# Nanobody variants against a HicA family toxin

The target was a type II toxin-antitoxin system HicA family toxin from Nostocales.

Target sequence: MGKLRVLSAREVCRILEENGFVQVRQRGSHIMMQMQTEDSTITVPIPNYEELRIGTLRSIIRQSGLPRVLFEVT

Starting nanobody, numbered sequentially along the chain: QVQLQESGGGLVQAGGSLRLSCAASGYTDSIKNTGWYRQAPGKEREFVAAINRFGGTAYADSVKGRFTISRDNAKNTVYLQMNSLKPEDTAVYYCAAMTSIGSPDYDYWGQGTQVTVSS

The two are predicted to dock like this:
């Protein structure tokens, strides 16, 4: 398992956007990213910080269902 | 420096259809995401649909299967096809554009177009 990048909310939102998510609006302090699936919607709230804590990033990856490799150092 | 102009609103009977248009002008290459929002009297503005620069789409649960968002890049225009309209869809519909993904809100809004669905 590779090392996770130090990522901002903006950088995470770009990765999600490139992989099927659409930003819909902010809710409170969180940016809301959605992807439509065949029978439901995946919604991932992203705290709007310039540097996400690693625990927060792990939670975002888990909720998104995207491969961890998209968020790793290269 | 993006301007948005909605059109296509009007009065329609329940079960009917309308197509809304959102024409963009100015620095349209900067647009990353375009969305439709609506506001009924006495209610908060709510999300309806959005389309991003990669063709990804999102819909509110209340409109899924009835509304379709699409884009014509040659015309810099985003469409909302609204089918099987209900009185609950009555609202002012706003087009909004985002030029920075990961920003807290949409940068540009149109002035709105009224949709009225009679029973």
């Amino acid at each position: 398992m590779g090392k996770l990048r130090v990522l901002s909310a903006r950088e995470v939102c770009r990765i999600l956007e490139e992989n099927g998510f659409v930003q819909v609006r902010q809710r409170g302090s969180h940016i809301m990213m959605q992807m439509q699936t065949e029978d439901s919607t995946i919604t991932v709230p992203i705290p709007n910080y310039e540097e996400l804590r690693i625990g927060t990033l792990r939670s975002i990856i888990r909720q998104s269902g995207l491969p961890r490799v998209l968020f790793e150092v290269t | 420096q993006v301007q948005l102009q909605e059109s296509g609103g009007g009065l329609v009977q329940a079960g009917g259809s309308l197509r809304l248009s959102c024409a963009a002008s100015g620095y349209t290459d900067s647009i990353k995401n375009t969305g439709w929002y609506r506001q009924a009297p006495g209610k908060e503005r709510e999300f309806v649909a959005a389309i991003n620069r990669f063709g990804g789409t999102a819909y509110a649960d209340s409109v899924k299967g009835r509304f379709t968002i699409s884009r014509d890049n040659a015309k810099n225009t985003v469409y909302l096809q609204m089918n099987s309209l209900k009185p609950e869809d009555t609202a002012v519909y706003y087009c909004a554009a985002m030029t920075s993904i990961g920003s807290p809100d949409y940068d540009y809004w149109g002035q709105g177009t009224q949709v009225t669905v009679s029973s």

All structures and binding effects here were predicted by computation, and none was measured.

## CDR2 and the middle of CDR3

The predicted consequence of G56S was stronger binding. In the binder's CDR2, Gly56 had only grazed the target's Val22, whereas serine rested against Gly20 in the same target loop. The backbone of binder Tyr59 also gained a hydrogen bond to target Gln36. A small side chain probably filled space beside the target's glycine, and this variant became the baseline.

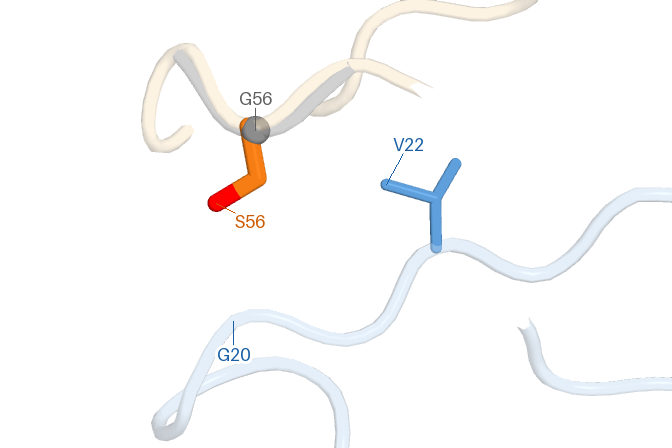
G56S near target Gly20 and Val22, with the old side chain gray, the new one orange and target residues blue. Only one of the repeated predictions is pictured each time, with dashes for its possible hydrogen bonds; the description keeps to bonds found in a majority of the models.

For G102S+S103K, the computed binding was far weaker. Both CDR3 positions had made backbone hydrogen bonds to target Gln23, and binder Ser103 had also bonded to the target's helical Arg10. The variant could not be placed reliably. Crowding at 102 or a positive lysine near the arginine could have been responsible, and the pair was dropped.

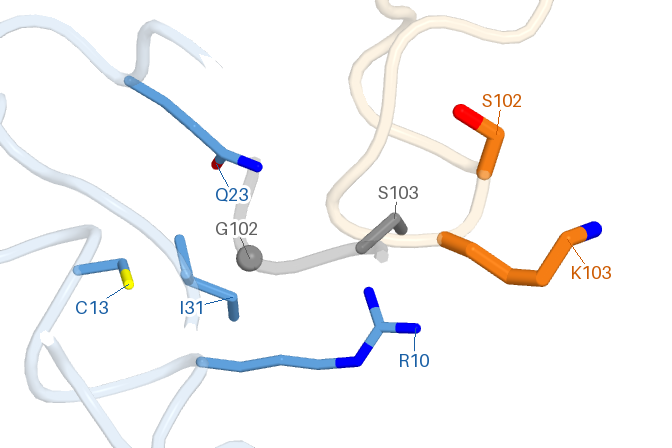
G102S+S103K laid onto the baseline pose, with target Arg10, Cys13, Gln23 and Ile31.

N52F was predicted to make the nanobody a far poorer binder than the baseline. Asn52 in CDR2 had hydrogen-bonded to the backbone of target Phe21 and lain against Val22. No dependable binding geometry emerged, plausibly because a phenyl ring needs more room and cannot make that bond. Asparagine stayed.

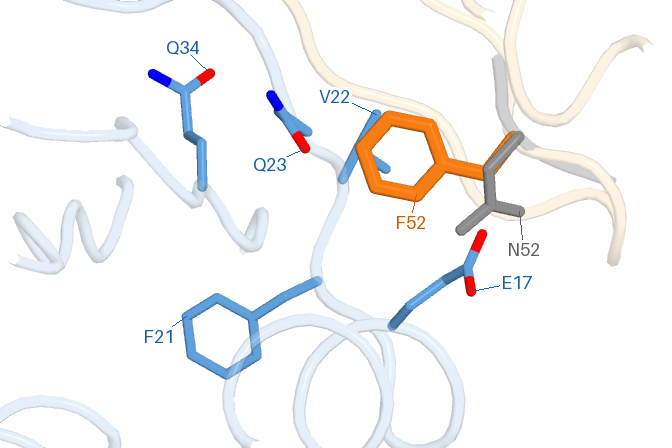
N52F superposed on the baseline pose, with target Glu17, Phe21, Val22, Gln23 and Gln34.

I101N resulted in a large loss of predicted binding and was set aside. The binder's Ile101 had leaned on Cys13 and Glu17 of the target helix, and with asparagine the docking became uncertain. That patch likely needed a nonpolar partner for the cysteine and the aliphatic stem of the glutamate.

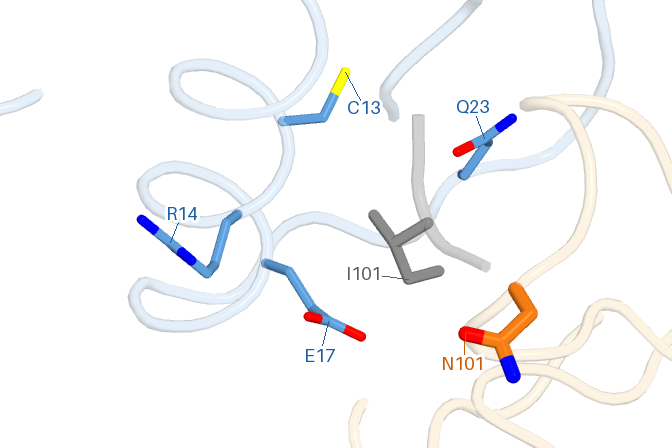
I101N laid onto the baseline pose, beside target Cys13, Arg14, Glu17 and Gln23.

Binding computed for N52H was much weaker, so the baseline stood. The model gave no trustworthy arrangement of the complex. Histidine can form hydrogen bonds, yet it fared like phenylalanine, suggesting that the site by the target's Phe21 backbone required asparagine's size and geometry as well as its polarity.

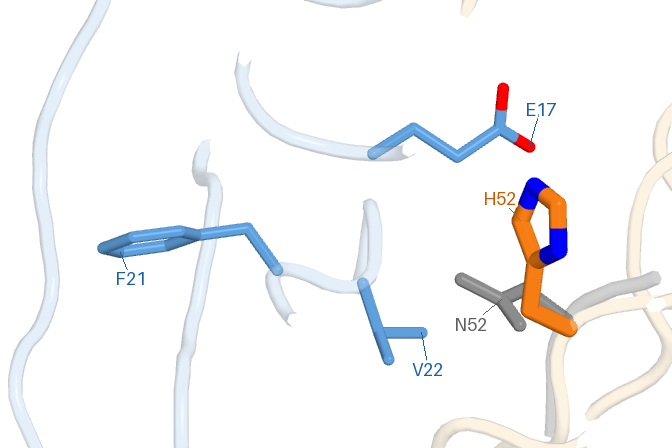
N52H superposed on the baseline pose, near target Glu17, Phe21 and Val22.

## CDR3 around the target's Gln23 and Arg10

Y106R was expected to leave the nanobody a weaker binder and was not kept. Tyr106 in CDR3 had hydrogen-bonded to the backbone of target Val24, while arginine found no lasting partner. Binder Ser103 lost its backbone bond to target Gln23, although Ile101 and Gly102 gained contacts with the target's Gln23 and Asn48, respectively. Another positive charge may have been unwelcome on a target face bearing Arg10 and Arg25.

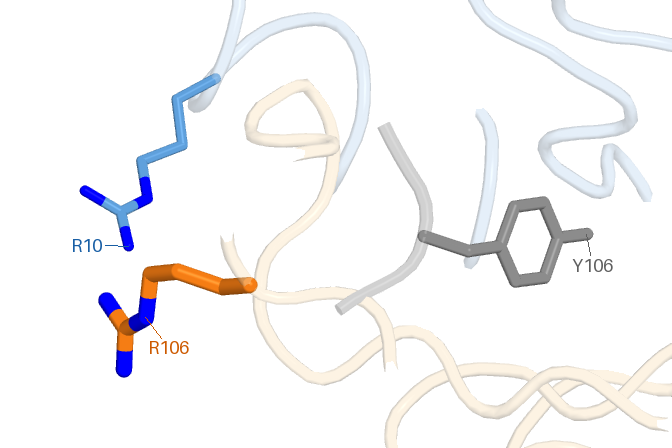
Y106R with target Arg10, the earlier binder laid onto the new pose.

The modelled effect of G102N was sharply weakened binding. The backbone of binder Gly102 had bonded to target Gln23, and the variant had no convincing fit. Together with the earlier serine-containing pair, this suggested that the loop needed glycine's small size or conformational freedom. Glycine was retained.

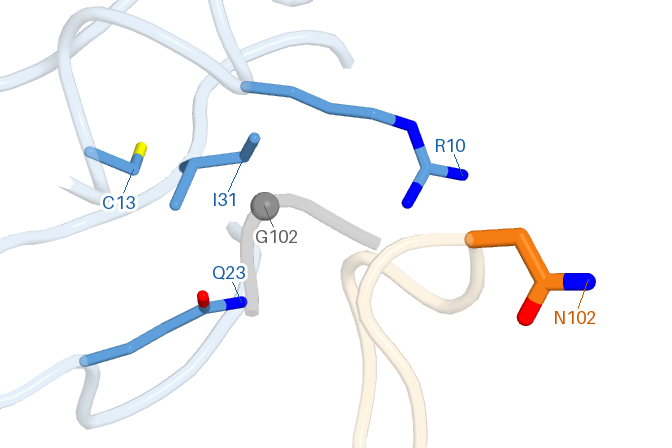
G102N laid onto the baseline pose, among target Arg10, Cys13, Gln23 and Ile31.

For S103Q, the calculation gave tighter binding. Glutamine kept the backbone hydrogen bond to target Gln23, but the bonds from binder positions 103 and 100 to target Arg10 both disappeared. These contacts did not explain the gain, though they implied that bonding to Arg10 was dispensable. S103Q joined G56S in the baseline.

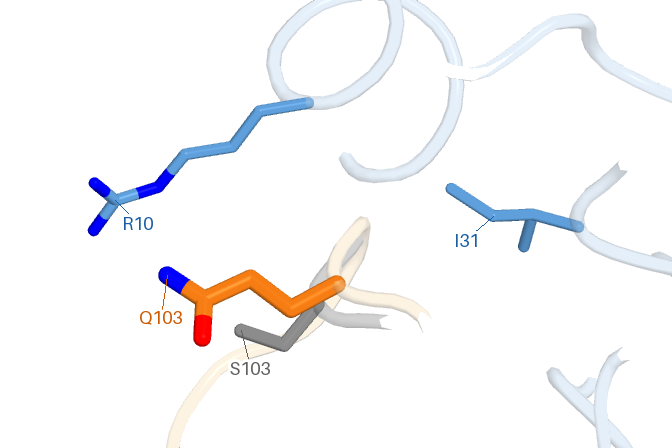
S103Q beside target Arg10 and Ile31.

## The target helix and the flanks of CDR3

F54I was predicted to render the nanobody much less able to bind, and it was discarded. Phe54 in CDR2 had covered both Glu17 and Glu18 on the target helix, but isoleucine reached only Glu18. Binder Arg53 lost its salt bridge to Glu17, even as binder Asn52 came against that glutamate. The broad ring may have helped hold the charged pair in position.

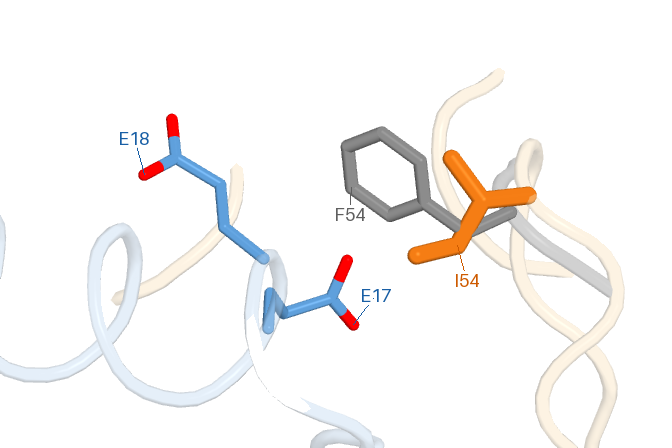
F54I against target Glu17 and Glu18.

S100I+P104L strengthened predicted binding. In CDR3, Ser100 had lacked a stable contact, whereas isoleucine lay along target Arg10. Leucine at 104 exchanged proline's contact with target Gln26 for Ile31 and Asn48, plausibly burying more nonpolar surface. The framework's Glu44 and Trp109 also met target Arg27 and Arg25, respectively. Both mutations entered the baseline, though this comparison could not divide the credit.

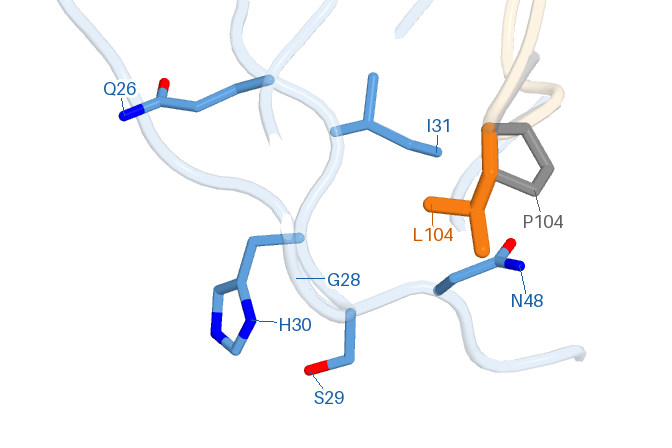
P104L with target Gln26, Gly28, Ser29, His30, Ile31 and Asn48.

Computed binding fell steeply with F54N+Q103S, and neither was adopted. Binder Asn54 only skimmed target Glu17 and Glu18. The salt bridge from binder Arg53 vanished again, despite a new hydrogen bond from its neighbor Asn52 to Glu17. Serine at 103 preserved the backbone bond to target Gln23. The pattern echoed F54I, but this variant also undid a favorable mutation, so both changes may have contributed.

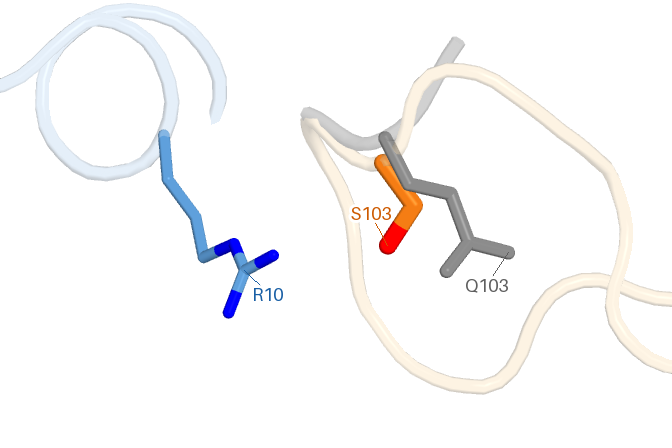
Q103S near target Arg10.

## The outer positions of CDR2 and CDR3

Y59N+Y106H was predicted to make the nanobody a stronger binder, and it became the baseline. Binder Tyr59 had by then only brushed target Gln34 and Gln36, while Asn59 bonded to Gln36 through its backbone. Binder Tyr106 had rested on target Arg25, but histidine held no steady contact.

Elsewhere, the binder's Ser56, Asp61 and Met98 picked up contacts with target Gly20, Thr41 and Val24, respectively. Its Glu44 and Ile100 left their arginine partners, and its Asp105 lost a salt bridge to target Arg25. The benefit may have come from a resettling of the whole interface.

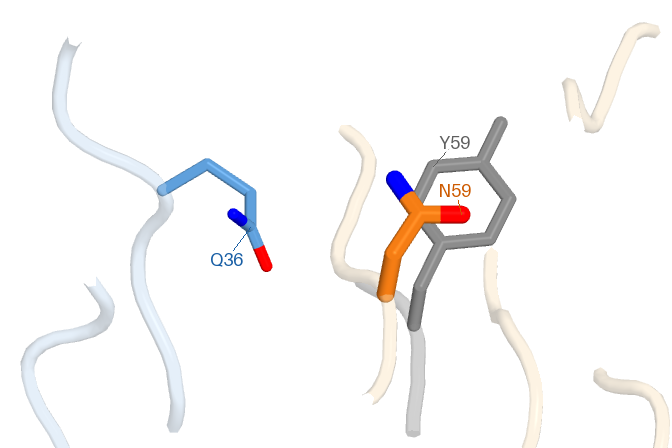
Y59N beside target Gln36.

The predicted consequence of M98L was greatly weakened binding. Met98 in CDR3 had stretched across target Gln23, Val24 and Arg25, and the leucine variant had no well-defined placement. A shorter, branched side chain presumably could not follow that loop as flexible methionine did. Methionine remained.

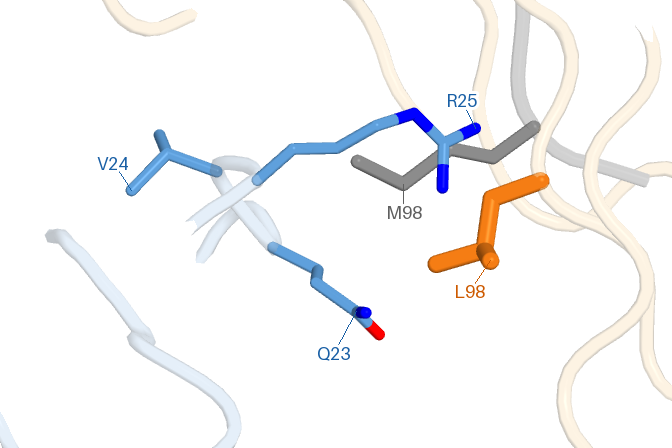
M98L with target Gln23, Val24 and Arg25.

Much weaker binding was computed for S56G+Q103S, leaving the baseline unchanged. Binder Gly56 gave up the contact with target Gly20 and scarcely reached Val22. Binder Ser103 lost the backbone bond to target Gln23, keeping only glancing contact with it and Ile31. Either reversion could have accounted for the drop.

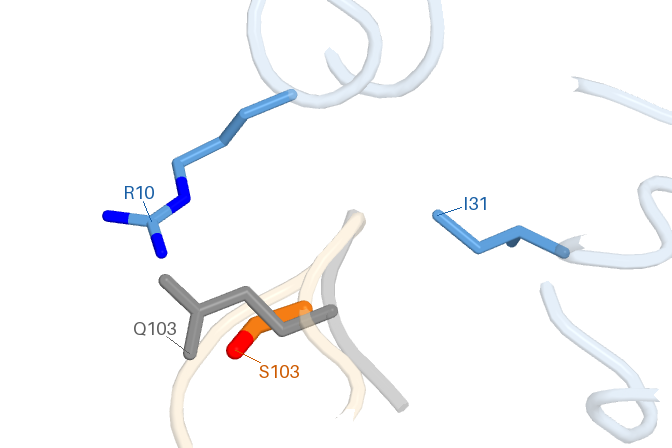
Q103S with target Arg10 and Ile31.

H106Y was expected to make the nanobody bind less well, so histidine stayed. The restored tyrosine hardly met target Gln23. Binder Met98 lost target Val24 and Arg25, and binder Asp61 lost its bond to target Thr41. New contacts from the binder's Asn52, Lys64 and Ile100 evidently did not compensate. Histidine therefore seemed to help indirectly, perhaps by letting Met98 settle against the target loop.

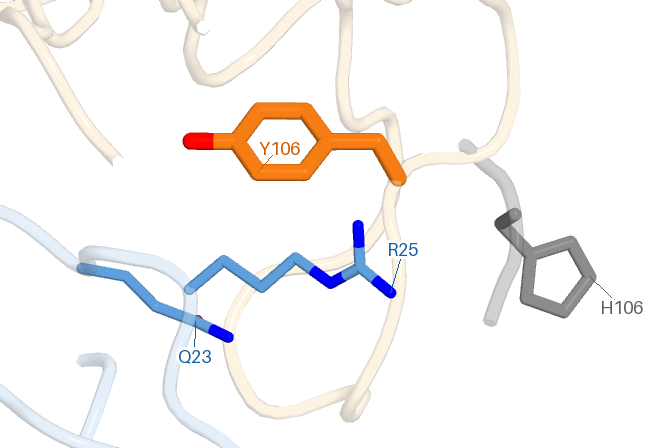
H106Y near target Gln23 and Arg25, the earlier binder laid onto the new pose.

## Along the target's loops

T57M+A58H brought a large decline in modelled binding and was not carried forward. In CDR2, Thr57 had lightly touched target Val22 and Gln36, and Ala58 had sat against Val22. The variant's position on the target was unresolved. Histidine may have overfilled the alanine's space, but its effect could not be separated from methionine's.

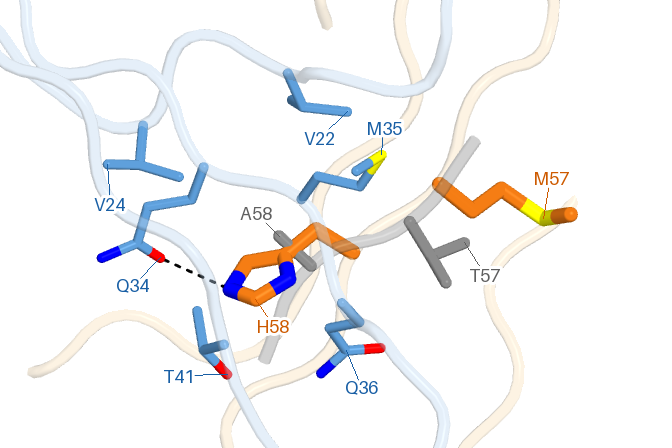
T57M+A58H among target Val22, Val24, Gln34, Met35, Gln36 and Thr41.

For S56G alone, computed binding was far weaker. Contact with target Gly20 again gave way to a marginal approach to Val22, with no other contact changes. This supported a contribution from the small serine side chain itself, and it was kept.

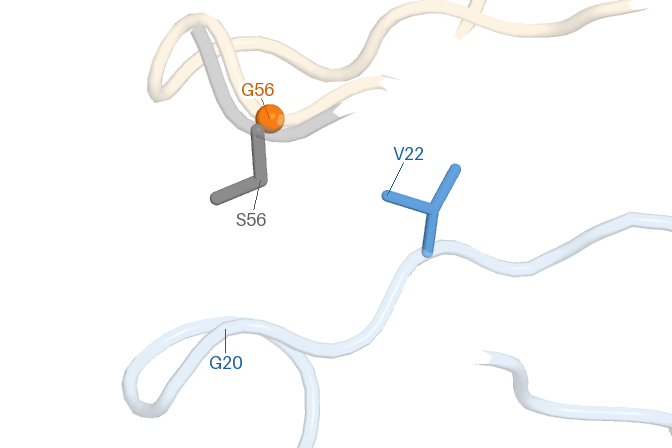
S56G beside target Gly20 and Val22.

L104P was predicted to leave a much poorer binder, so leucine was retained. Binder Leu104 had nestled among target Ser29, Ile31 and Asn48, whereas proline returned to Gln26. Framework Tyr37 lost its hold on target Arg25 and bonded to the Val24 backbone instead, while binder Met98 lost Val24. Binder Ile101 and Gly102 reached the vacated Ile31 and Asn48 without making up the difference. Leucine thus probably contributed to the earlier gain from S100I+P104L.

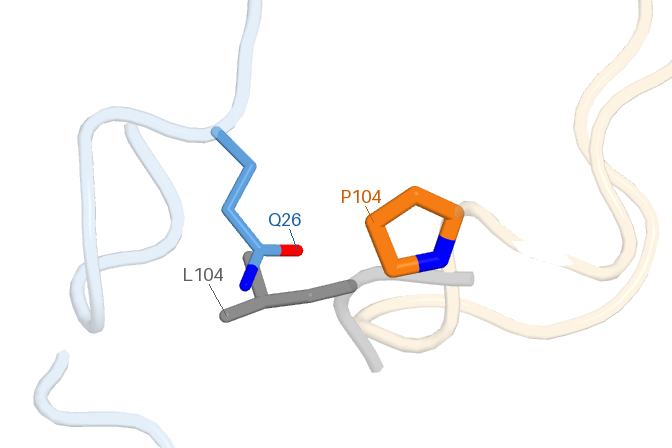
L104P with target Gln26, the earlier binder laid onto the new pose.

## The interface as a whole

The best design carried G56S+Y59N+S100I+S103Q+P104L+Y106H. It was predicted to bind far better than the start, with a confidently modelled interface.

Final sequence: QVQLQESGGGLVQAGGSLRLSCAASGYTDSIKNTGWYRQAPGKEREFVAAINRFGSTANADSVKGRFTISRDNAKNTVYLQMNSLKPEDTAVYYCAAMTIIGQLDHDYWGQGTQVTVSS

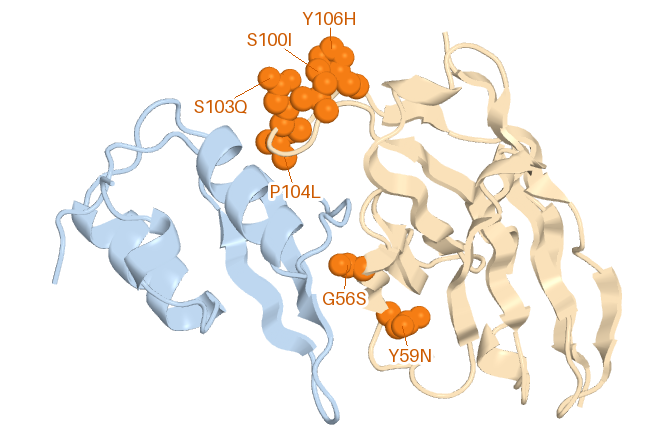
The final complex, with the target pale blue, the binder pale orange and side chains that differ from the start as orange spheres.

The predictions favored a binder that followed the target loop from Gly20 to Arg25 closely. On the binder, that meant a small serine at 56, a compact amide at 52, flexible methionine at 98 and glycine at 102, with Asn33 and the backbones of 102 and 103 bonding to target Gln23. The framework aromatics Tyr37, Phe47 and Trp109 and a salt bridge from binder Asp107 completed this surface, though these were never varied.

Against the target helix, the preferred binder residues were nonpolar Ile101 and aromatic Phe54, beside Arg53 and its salt bridge to target Glu17. Leucine at 104 suited the patch around target Ile31. Glutamine at 103 and histidine at 106 were favored for less evident reasons, while the binder's Asn59 and Ile100 were never tested alone.

The predictions argued against rings at binder position 52, smaller nonaromatic residues at 54, glycine at 56 and added bulk at 57 and 58 together. In CDR3, they disfavored leucine at 98, polar asparagine at 101, a side chain at 102, proline at 104 and arginine at 106.